Client: The target is profilin from Mesocestoides corti.

Target sequence: MSWDAILNSMLQYPKVTCGCLAGVDGVIWSSSPEFKPSQEDILKIVKVASSGQNESVSISGKKLITVRCGGNELSATGSEYAIHARVLTKAVVIAANSDPKNNPGVNCLLSTASCATANHLASSGF

Starting minibinder: NNLSETEIELLEAMDELDAEATRKFHKVFDELEKTGDEEEADRKLKELAREYSAKFRKLDKEMREYLERRRAQQ

Predicted complex (target, then binder):
């Protein structure tokens, strides 16, 4: 199954409008067309999720406030995006919603989608 | 799905907290858009982040402790 096919499966989860599969080195393997975190964005997400030290993250210059982090997971919300990230040995999975204001509670749905996708990748050695 | 009543209650509490936090953060984002006052928005966002991170940490801890107890009883 290609990286694009795995991403597309994650996008079928409720309220997931965009997302990204990347290496823990911040190199994108697949992303939805308008969701383009920089390498620096991805590295910061990996750092905060792994360390559990609550710091803001960003997606393409848009600040997100982190509300949960640690245990290789991160939930954050901002004006344009809400995200949930799951960090694995080799990969990071980011599920996102591009309209969080109109979708209160969406981060829990993003958690379900990203964790299910991450579990699939982990079973495949990533 | 064989979720216990306790797991369901904790997940529902997390959903409610997530929704509440989102509404409060977006009130600050809306105020920032209207006033342009980035320093006040940053101050408010930091305070809200501290408050909700603590609340989520408490719920995460309760869930972990419940699951550990349940596993030990099996």
């Amino acid at each position: 199954m290609s990286w694009d096919a795995i991403l597309n499966s994650m996008l079928q989860y409720p309220k997931v409008t965009c997302g990204c599969l990347a290496g823990v080195d911040g190199v994108i393997w697949s992303s939805s067309p308008e969701f383009k975190p920089s390498q620096e964005d991805i590295l910061k997400i990996v750092k905060v999720a792994s360390s559990g030290q609550n710091e803001s993250v960003s997606i393409s210059g848009k600040k997100l406030i982190t509300v949960r982090c640690g245990g290789n997971e991160l939930s954050a919300t901002g004006s344009e995006y809400a995200i949930h990230a799951r960090v694995l040995t080799k990969a990071v999975v980011i599920a996102a919603n591009s309209d969080p204001k109109n979708n209160p509670g969406v981060n829990c749905l993003l958690s379900t989608a990203s964790c299910a996708t991450a579990n699939h990748l982990a079973s495949s050695g990533f | 799905n064989n979720l216990s009543e306790t797991e369901i209650e904790l997940l529902e509490a997390m959903d409610e907290l997530d929704a509440e936090a989102t509404r409060k953060f977006h009130k600050v984002f809306d105020e920032l858009e209207k006033t342009g006052d980035e320093e006040e928005a940053d101050r408010k966002l930091k305070e809200l982040a501290r408050e909700y991170s603590a609340k989520f940490r408490k719920l995460d801890k309760e869930m972990r402790e419940y699951l550990e107890r349940r596993r030990a009883q099996q």

Consultant: All the structures and outcomes here are computed, and none comes from an experiment.

Client: The first candidate is D18I+D30E, both in the binder's first helix. Asp18 hydrogen-bonds to the backbone of the target's Asn107 and Cys108, and Asp30 forms a salt bridge with its Lys101. What happens?

Consultant: The pair is predicted to diminish binding sharply, and no reliable bound arrangement emerges. Isoleucine cannot make those side-chain hydrogen bonds, while glutamate keeps the charge, so I suspect position 18, though neither change is isolated.

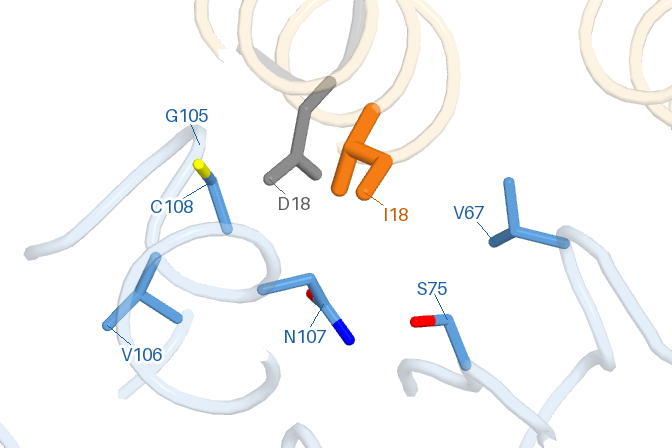
D18I beside target Gly105 to Cys108, with the old side chain gray, the new one orange and target residues blue. In every panel, a dashed line is a polar contact in that particular model; the text counts only contacts that most of the models share.

Client: What about H26Q+F29L? Binder His26 hydrogen-bonds to the backbone of target Gly78 and touches Ser79, Pro100 and Lys101. Binder Phe29 lies against Gly78 and Ser79.

Consultant: Predicted binding is greatly diminished, again without a trustworthy placement. Both changes remove a ring, and this patch may need broad, flat side chains to cover it.

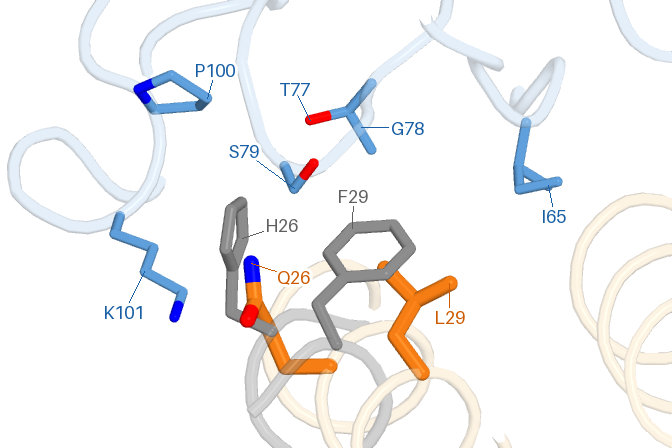
H26Q+F29L near target Gly78, Ser79, Pro100 and Lys101.

Client: And D15E+F56W? Binder Asp15 touches target Cys108, while Phe56, in the binder's second helix, rests on target Val67 and Arg68.

Consultant: Binding is predicted to stay about the same. Glu15 still touches Cys108, and Trp56 keeps Arg68 but trades Val67 for Cys108. Binder Ser53 and Asp60 lose their links to target Asn54 and Arg68, so gains and losses may cancel. The starting design remains the template.

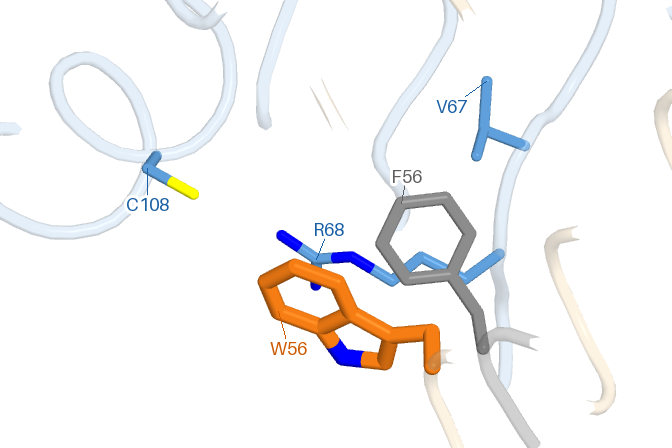
F56W with target Val67, Arg68 and Cys108.

Client: D30V+D60S changes the binder aspartates that pair with target Lys101 and Arg68. How does it fare?

Consultant: It is predicted to diminish binding severely, leaving the binder's position uncertain. Neither replacement can form a salt bridge, so at least one of these charge pairs probably matters.

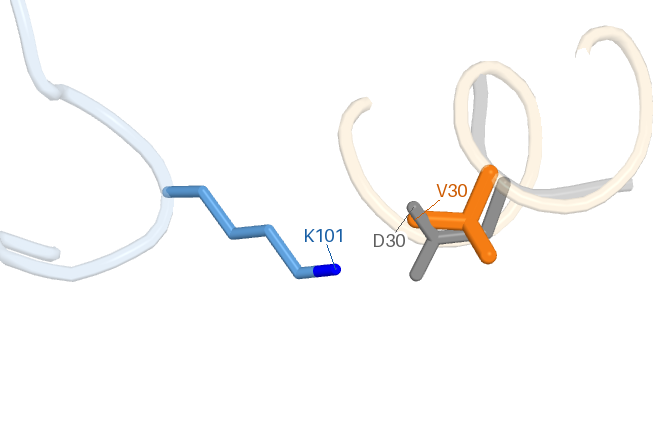
D30V near target Lys101, with the variant laid onto the earlier design's pose.

Client: Next is E12R+D15Y, in the first helix. Binder Glu12 has no lasting contact with the target, and Asp15 touches Cys108.

Consultant: This candidate is predicted to boost binding greatly and becomes the template. Tyr15 reaches target Gly105 as well as Cys108, plausibly laying its ring over the exposed backbone that glycine offers. Arg12 makes no lasting contact, but the charge reversal could still contribute, so the credit belongs to the pair.

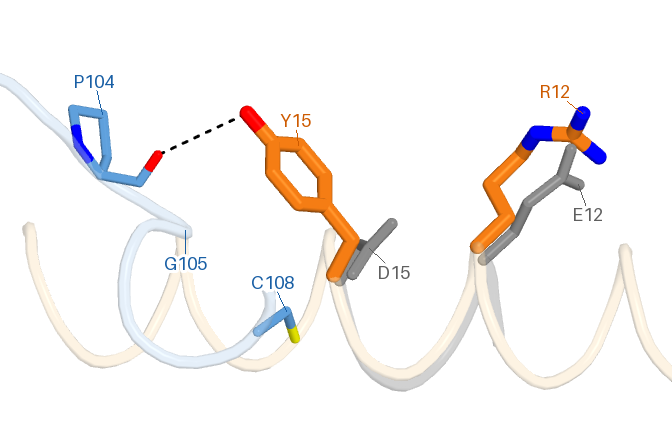
E12R+D15Y, with target Pro104, Gly105 and Cys108.

Client: What does F29W do, where the binder's phenylalanine meets target Gly78 and Ser79?

Consultant: It brings a clear predicted boost to binding and is carried forward. Trp29 keeps both contacts and adds target Ile65, so the larger ring probably covers the surface better. Elsewhere, binder Asp18 leaves Cys108 and gains hydrogen bonds to the backbone of target Gly105 and Val106, while His26 loses its bond to Gly78.

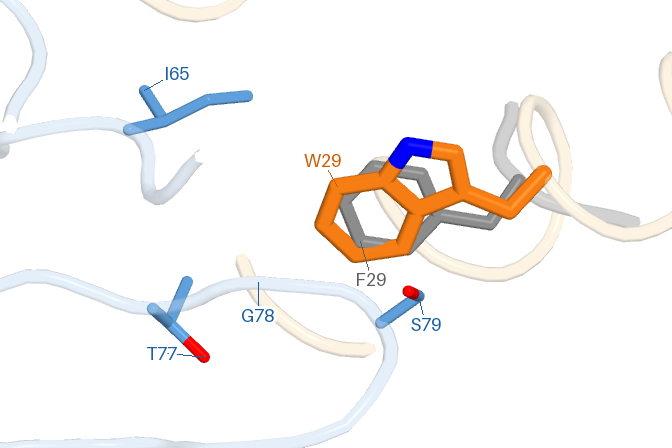
F29W with target Ile65, Thr77, Gly78 and Ser79.

Client: Then H26F+A49G? Binder His26 now touches target Ser79 and Lys101, and Ala49, in the second helix, grazes target Ile65.

Consultant: Together they are predicted to boost binding, and both join the template. Phe26 adds target Pro100, whose nonpolar ring suits an aromatic partner. Gly49 lies lightly against target Asn54, Ile65 and Thr66, perhaps letting the helix settle closer. Either change could be responsible. Binder Trp29 loses Ile65, so that contact appears dispensable.

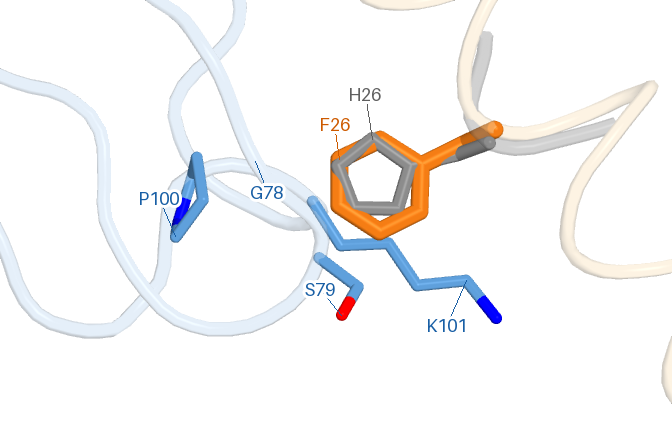
H26F with target Gly78, Ser79, Pro100 and Lys101.

Client: How about F56H alone, at the binder ring resting on target Val67 and Arg68?

Consultant: That is predicted to diminish binding heavily. His56 keeps Arg68 but loses Val67, and binder Asp18 loses its backbone hydrogen bonds, although Tyr15 gains contacts with target Pro104 and Cys108. Trp56 also lost Val67 without a net penalty, so the likelier problem is a smaller, more polar ring unsettling the fit.

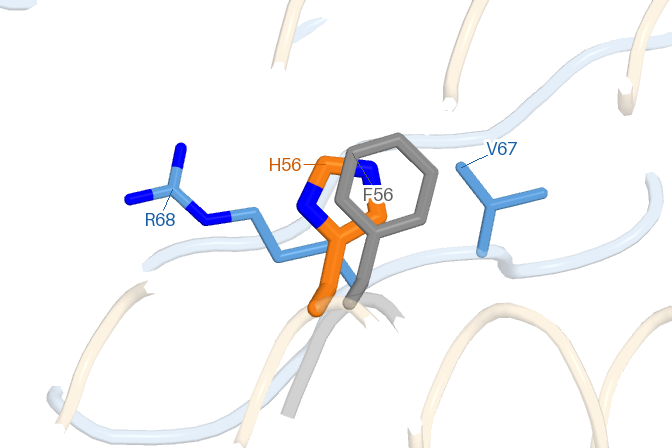
F56H beside target Val67 and Arg68.

Client: And M14I? The methionine, in the binder's first helix, only brushes target Cys108.

Consultant: Predicted binding is essentially unchanged. Ile14 brushes target Arg68 and Cys108, probably too lightly to matter. The template keeps methionine.

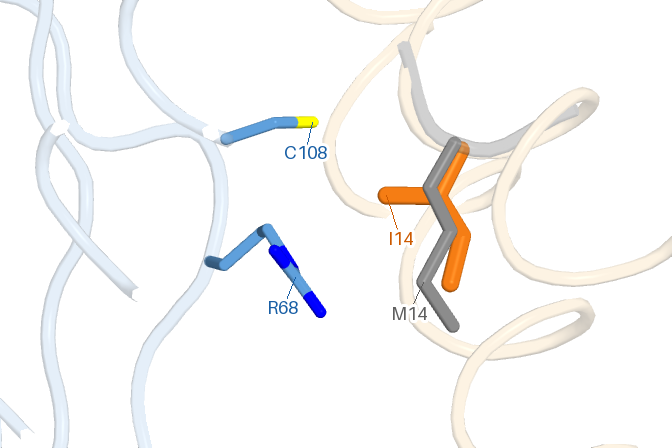
M14I near target Arg68 and Cys108.

Client: K46A+Y52F falls in the second helix. Binder Lys46 has a faint contact with target Lys63, and Tyr52 with target Val67.

Consultant: No real difference in binding is predicted, so neither is adopted. Ala46 has no lasting contact, Phe52 still skims Val67, and binder Arg23 picks up target Pro104. Removing a lysine near another lysine might ease repulsion, but no benefit shows.

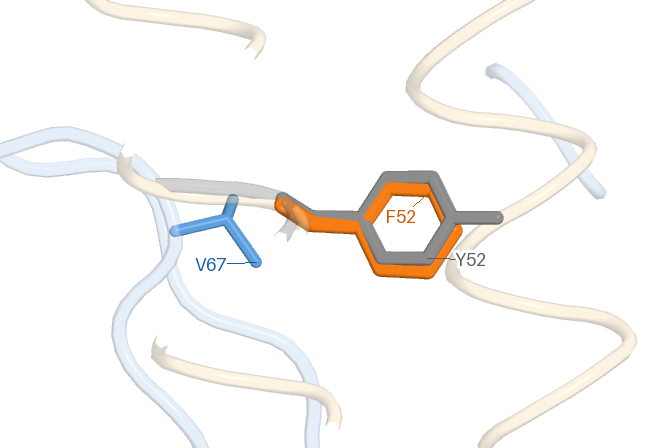
Y52F near target Val67.

Client: What of M14I+E62A? Binder Met14 brushes target Cys108, while Glu62, in the second helix, has no persistent partner on the target.

Consultant: The predicted effect on binding is negligible, and the template stands. Ile14 again grazes Arg68 and Cys108, Ala62 stays clear, and binder Tyr15 regains Cys108. Both changed positions seem peripheral.

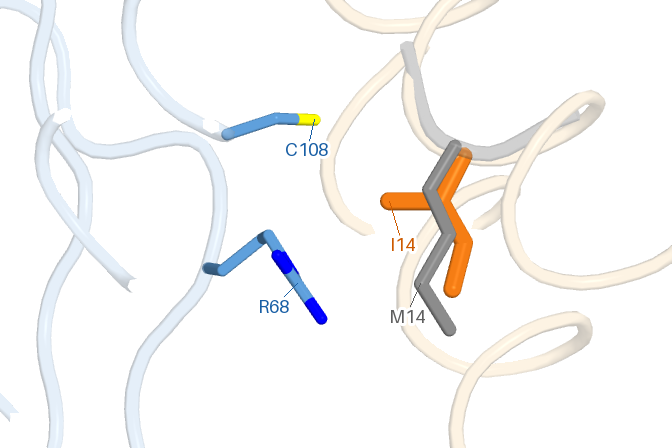
M14I with target Arg68 and Cys108.

Client: Consider T22N+F56H. Binder Thr22, in the first helix, sits against target Pro104, and Phe56 against Val67 and Arg68.

Consultant: A steep loss is predicted, with binding so diminished that no dependable complex emerges. Asparagine lacks threonine's methyl group and may suit proline less well, but F56H already carries a large penalty alone, so this says little about position 22.

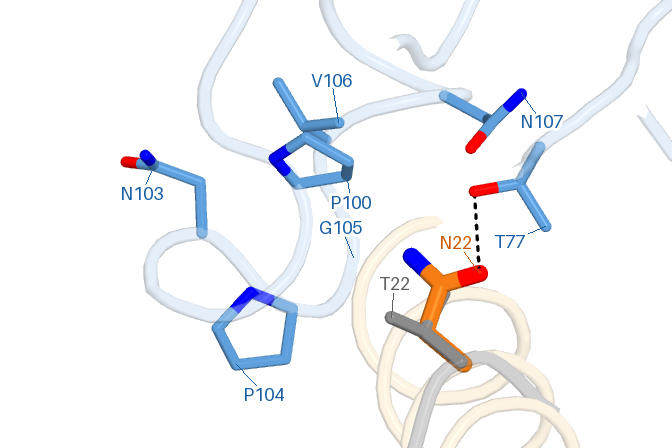
T22N near target Pro100 and Asn103 to Asn107.

Client: And D18E+F56Y? Binder Asp18 now hydrogen-bonds to the backbone of target Gly105, Val106 and Asn107, and also to the Asn107 side chain. Phe56 still meets Val67 and Arg68.

Consultant: These are predicted to diminish binding greatly. Glu18 abandons that network for a salt bridge with Arg68 and a bond to the Cys108 backbone. Tyr56 hydrogen-bonds to Arg68 but loses Val67, and binder Asp60 loses its bridge to Arg68. The new polar contacts apparently cannot replace the old ones, though the blame may be shared.

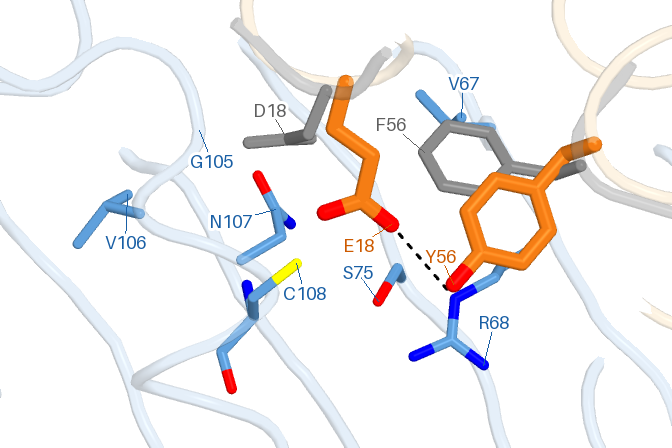
D18E+F56Y with target Val67, Arg68 and Gly105 to Cys108.

Client: What happens with Y15S+F25S? Binder Tyr15 covers target Gly105, and Phe25, in the first helix, lies across the target's strand residues Ile65, Val67 and Thr77.

Consultant: Binding is predicted to diminish, clearly though not drastically. Ser15 only grazes Gly105 and Cys108, and Ser25 only grazes Ile65 and Thr77. The binder's Asp30 salt bridge goes too. Serine probably leaves too much surface uncovered, which new contacts from binder Tyr52 to Val67 and Ser53 to Asn54 do not make up.

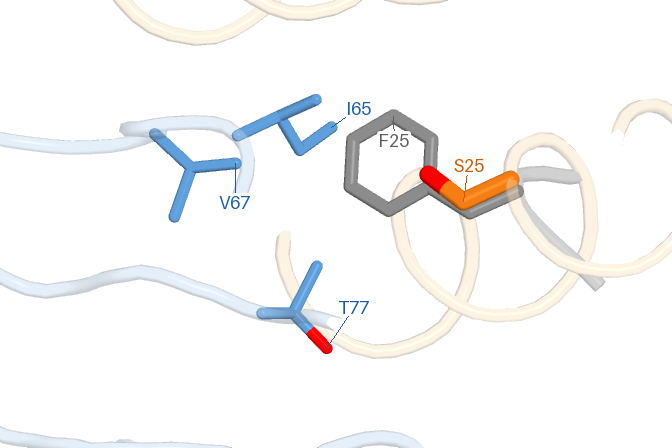
F25S with target Ile65, Val67 and Thr77.

Client: And Y52F by itself, where the binder's tyrosine skims target Val67?

Consultant: It is predicted to leave binding much as it is. Phe52 makes the same light contact, suggesting that the hydroxyl adds little. The template keeps tyrosine.

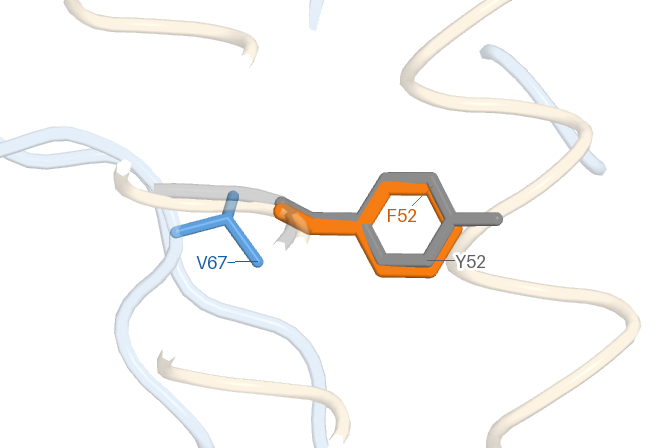
Y52F beside target Val67.

Client: D18E+D60E lengthens two binder acids: Asp18, bonded to target Gly105 through Asn107, and Asp60, paired with target Arg68. What is the outcome?

Consultant: The prediction is for strongly diminished binding. Glu60 keeps its salt bridge, whereas Glu18 touches Gly105, Asn107 and Cys108 without any of the hydrogen bonds. That points to position 18, where one extra carbon seems to misplace the carboxylate, although Glu60 could contribute.

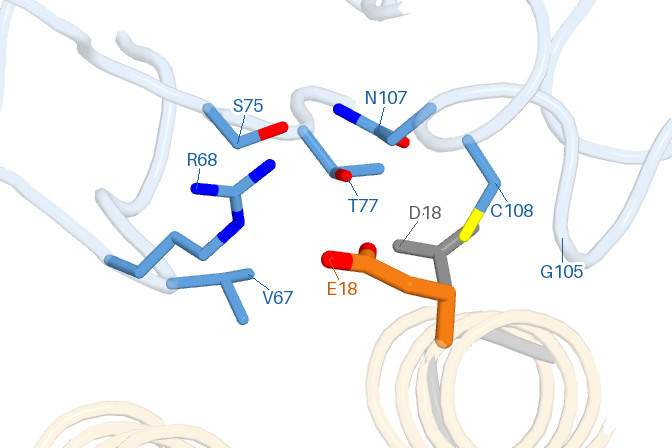
D18E with target Arg68, Gly105, Asn107 and Cys108.

Client: How about F25H+Y52L? Binder Phe25 spans target Ile65, Val67 and Thr77, and Tyr52 sits at the edge of Val67.

Consultant: This pair is predicted to diminish binding drastically, and the binder cannot be placed with confidence. Histidine, like serine, probably suits that largely nonpolar patch poorly. Yet the serine candidate suffered less, so losing the ring at 52 may matter too.

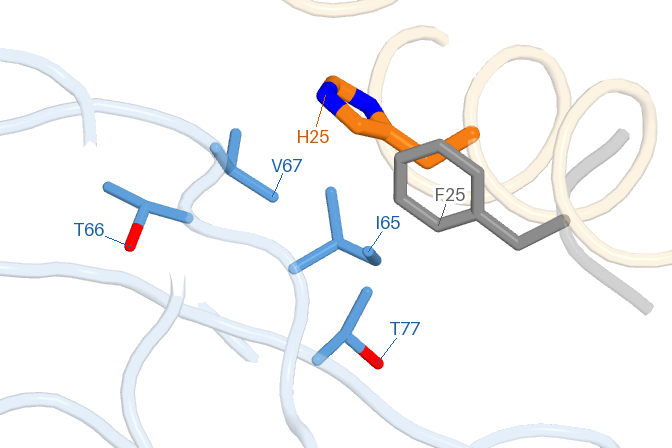
F25H near target Ile65, Thr66, Val67 and Thr77.

Client: Which design is best overall?

Consultant: The template carrying E12R+D15Y+H26F+F29W+A49G. It is predicted to bind far better than the starting design, with a confidently modelled interface.

Final sequence: NNLSETEIELLRAMYELDAEATRKFFKVWDELEKTGDEEEADRKLKELGREYSAKFRKLDKEMREYLERRRAQQ

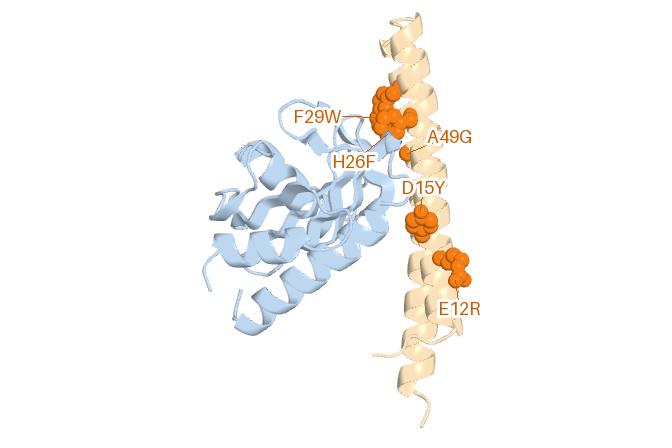
The final complex, with the target pale blue, the binder pale orange and side chains that differ from the start as orange spheres.

Client: So what does this target want from a binder?

Consultant: The predictions favor a short acid at binder position 18, where aspartate bonds to the backbone of target Gly105 to Asn107. Around it they favor aromatic rings: binder Tyr15 over target Gly105, Phe25 over Ile65, Val67 and Thr77, Phe26 against Ser79, Pro100 and Lys101, Trp29 over Gly78 and Ser79, and Phe56 against Val67 and Arg68.

The favored design also pairs binder Asp30, Asp42 and Asp60 with target Lys101, Lys63 and Arg68, respectively. Binder Ala19 and Thr22 meet target Pro104, Leu45 meets Ile65, and Ser53 bonds to Asn54, though none of these contacts is probed alone. Binder Arg12 and Gly49 arrive with beneficial pairs, their own roles unresolved, while positions 14, 46 and 62 tolerate the changes tried, as does 52 with phenylalanine.

The predictions argue against lengthening or replacing Asp18, removing both acids at 30 and 60, and swapping the interface rings for smaller or more polar side chains. Most of those warnings rest on paired changes, and only the penalty for histidine at 56 is shown in isolation.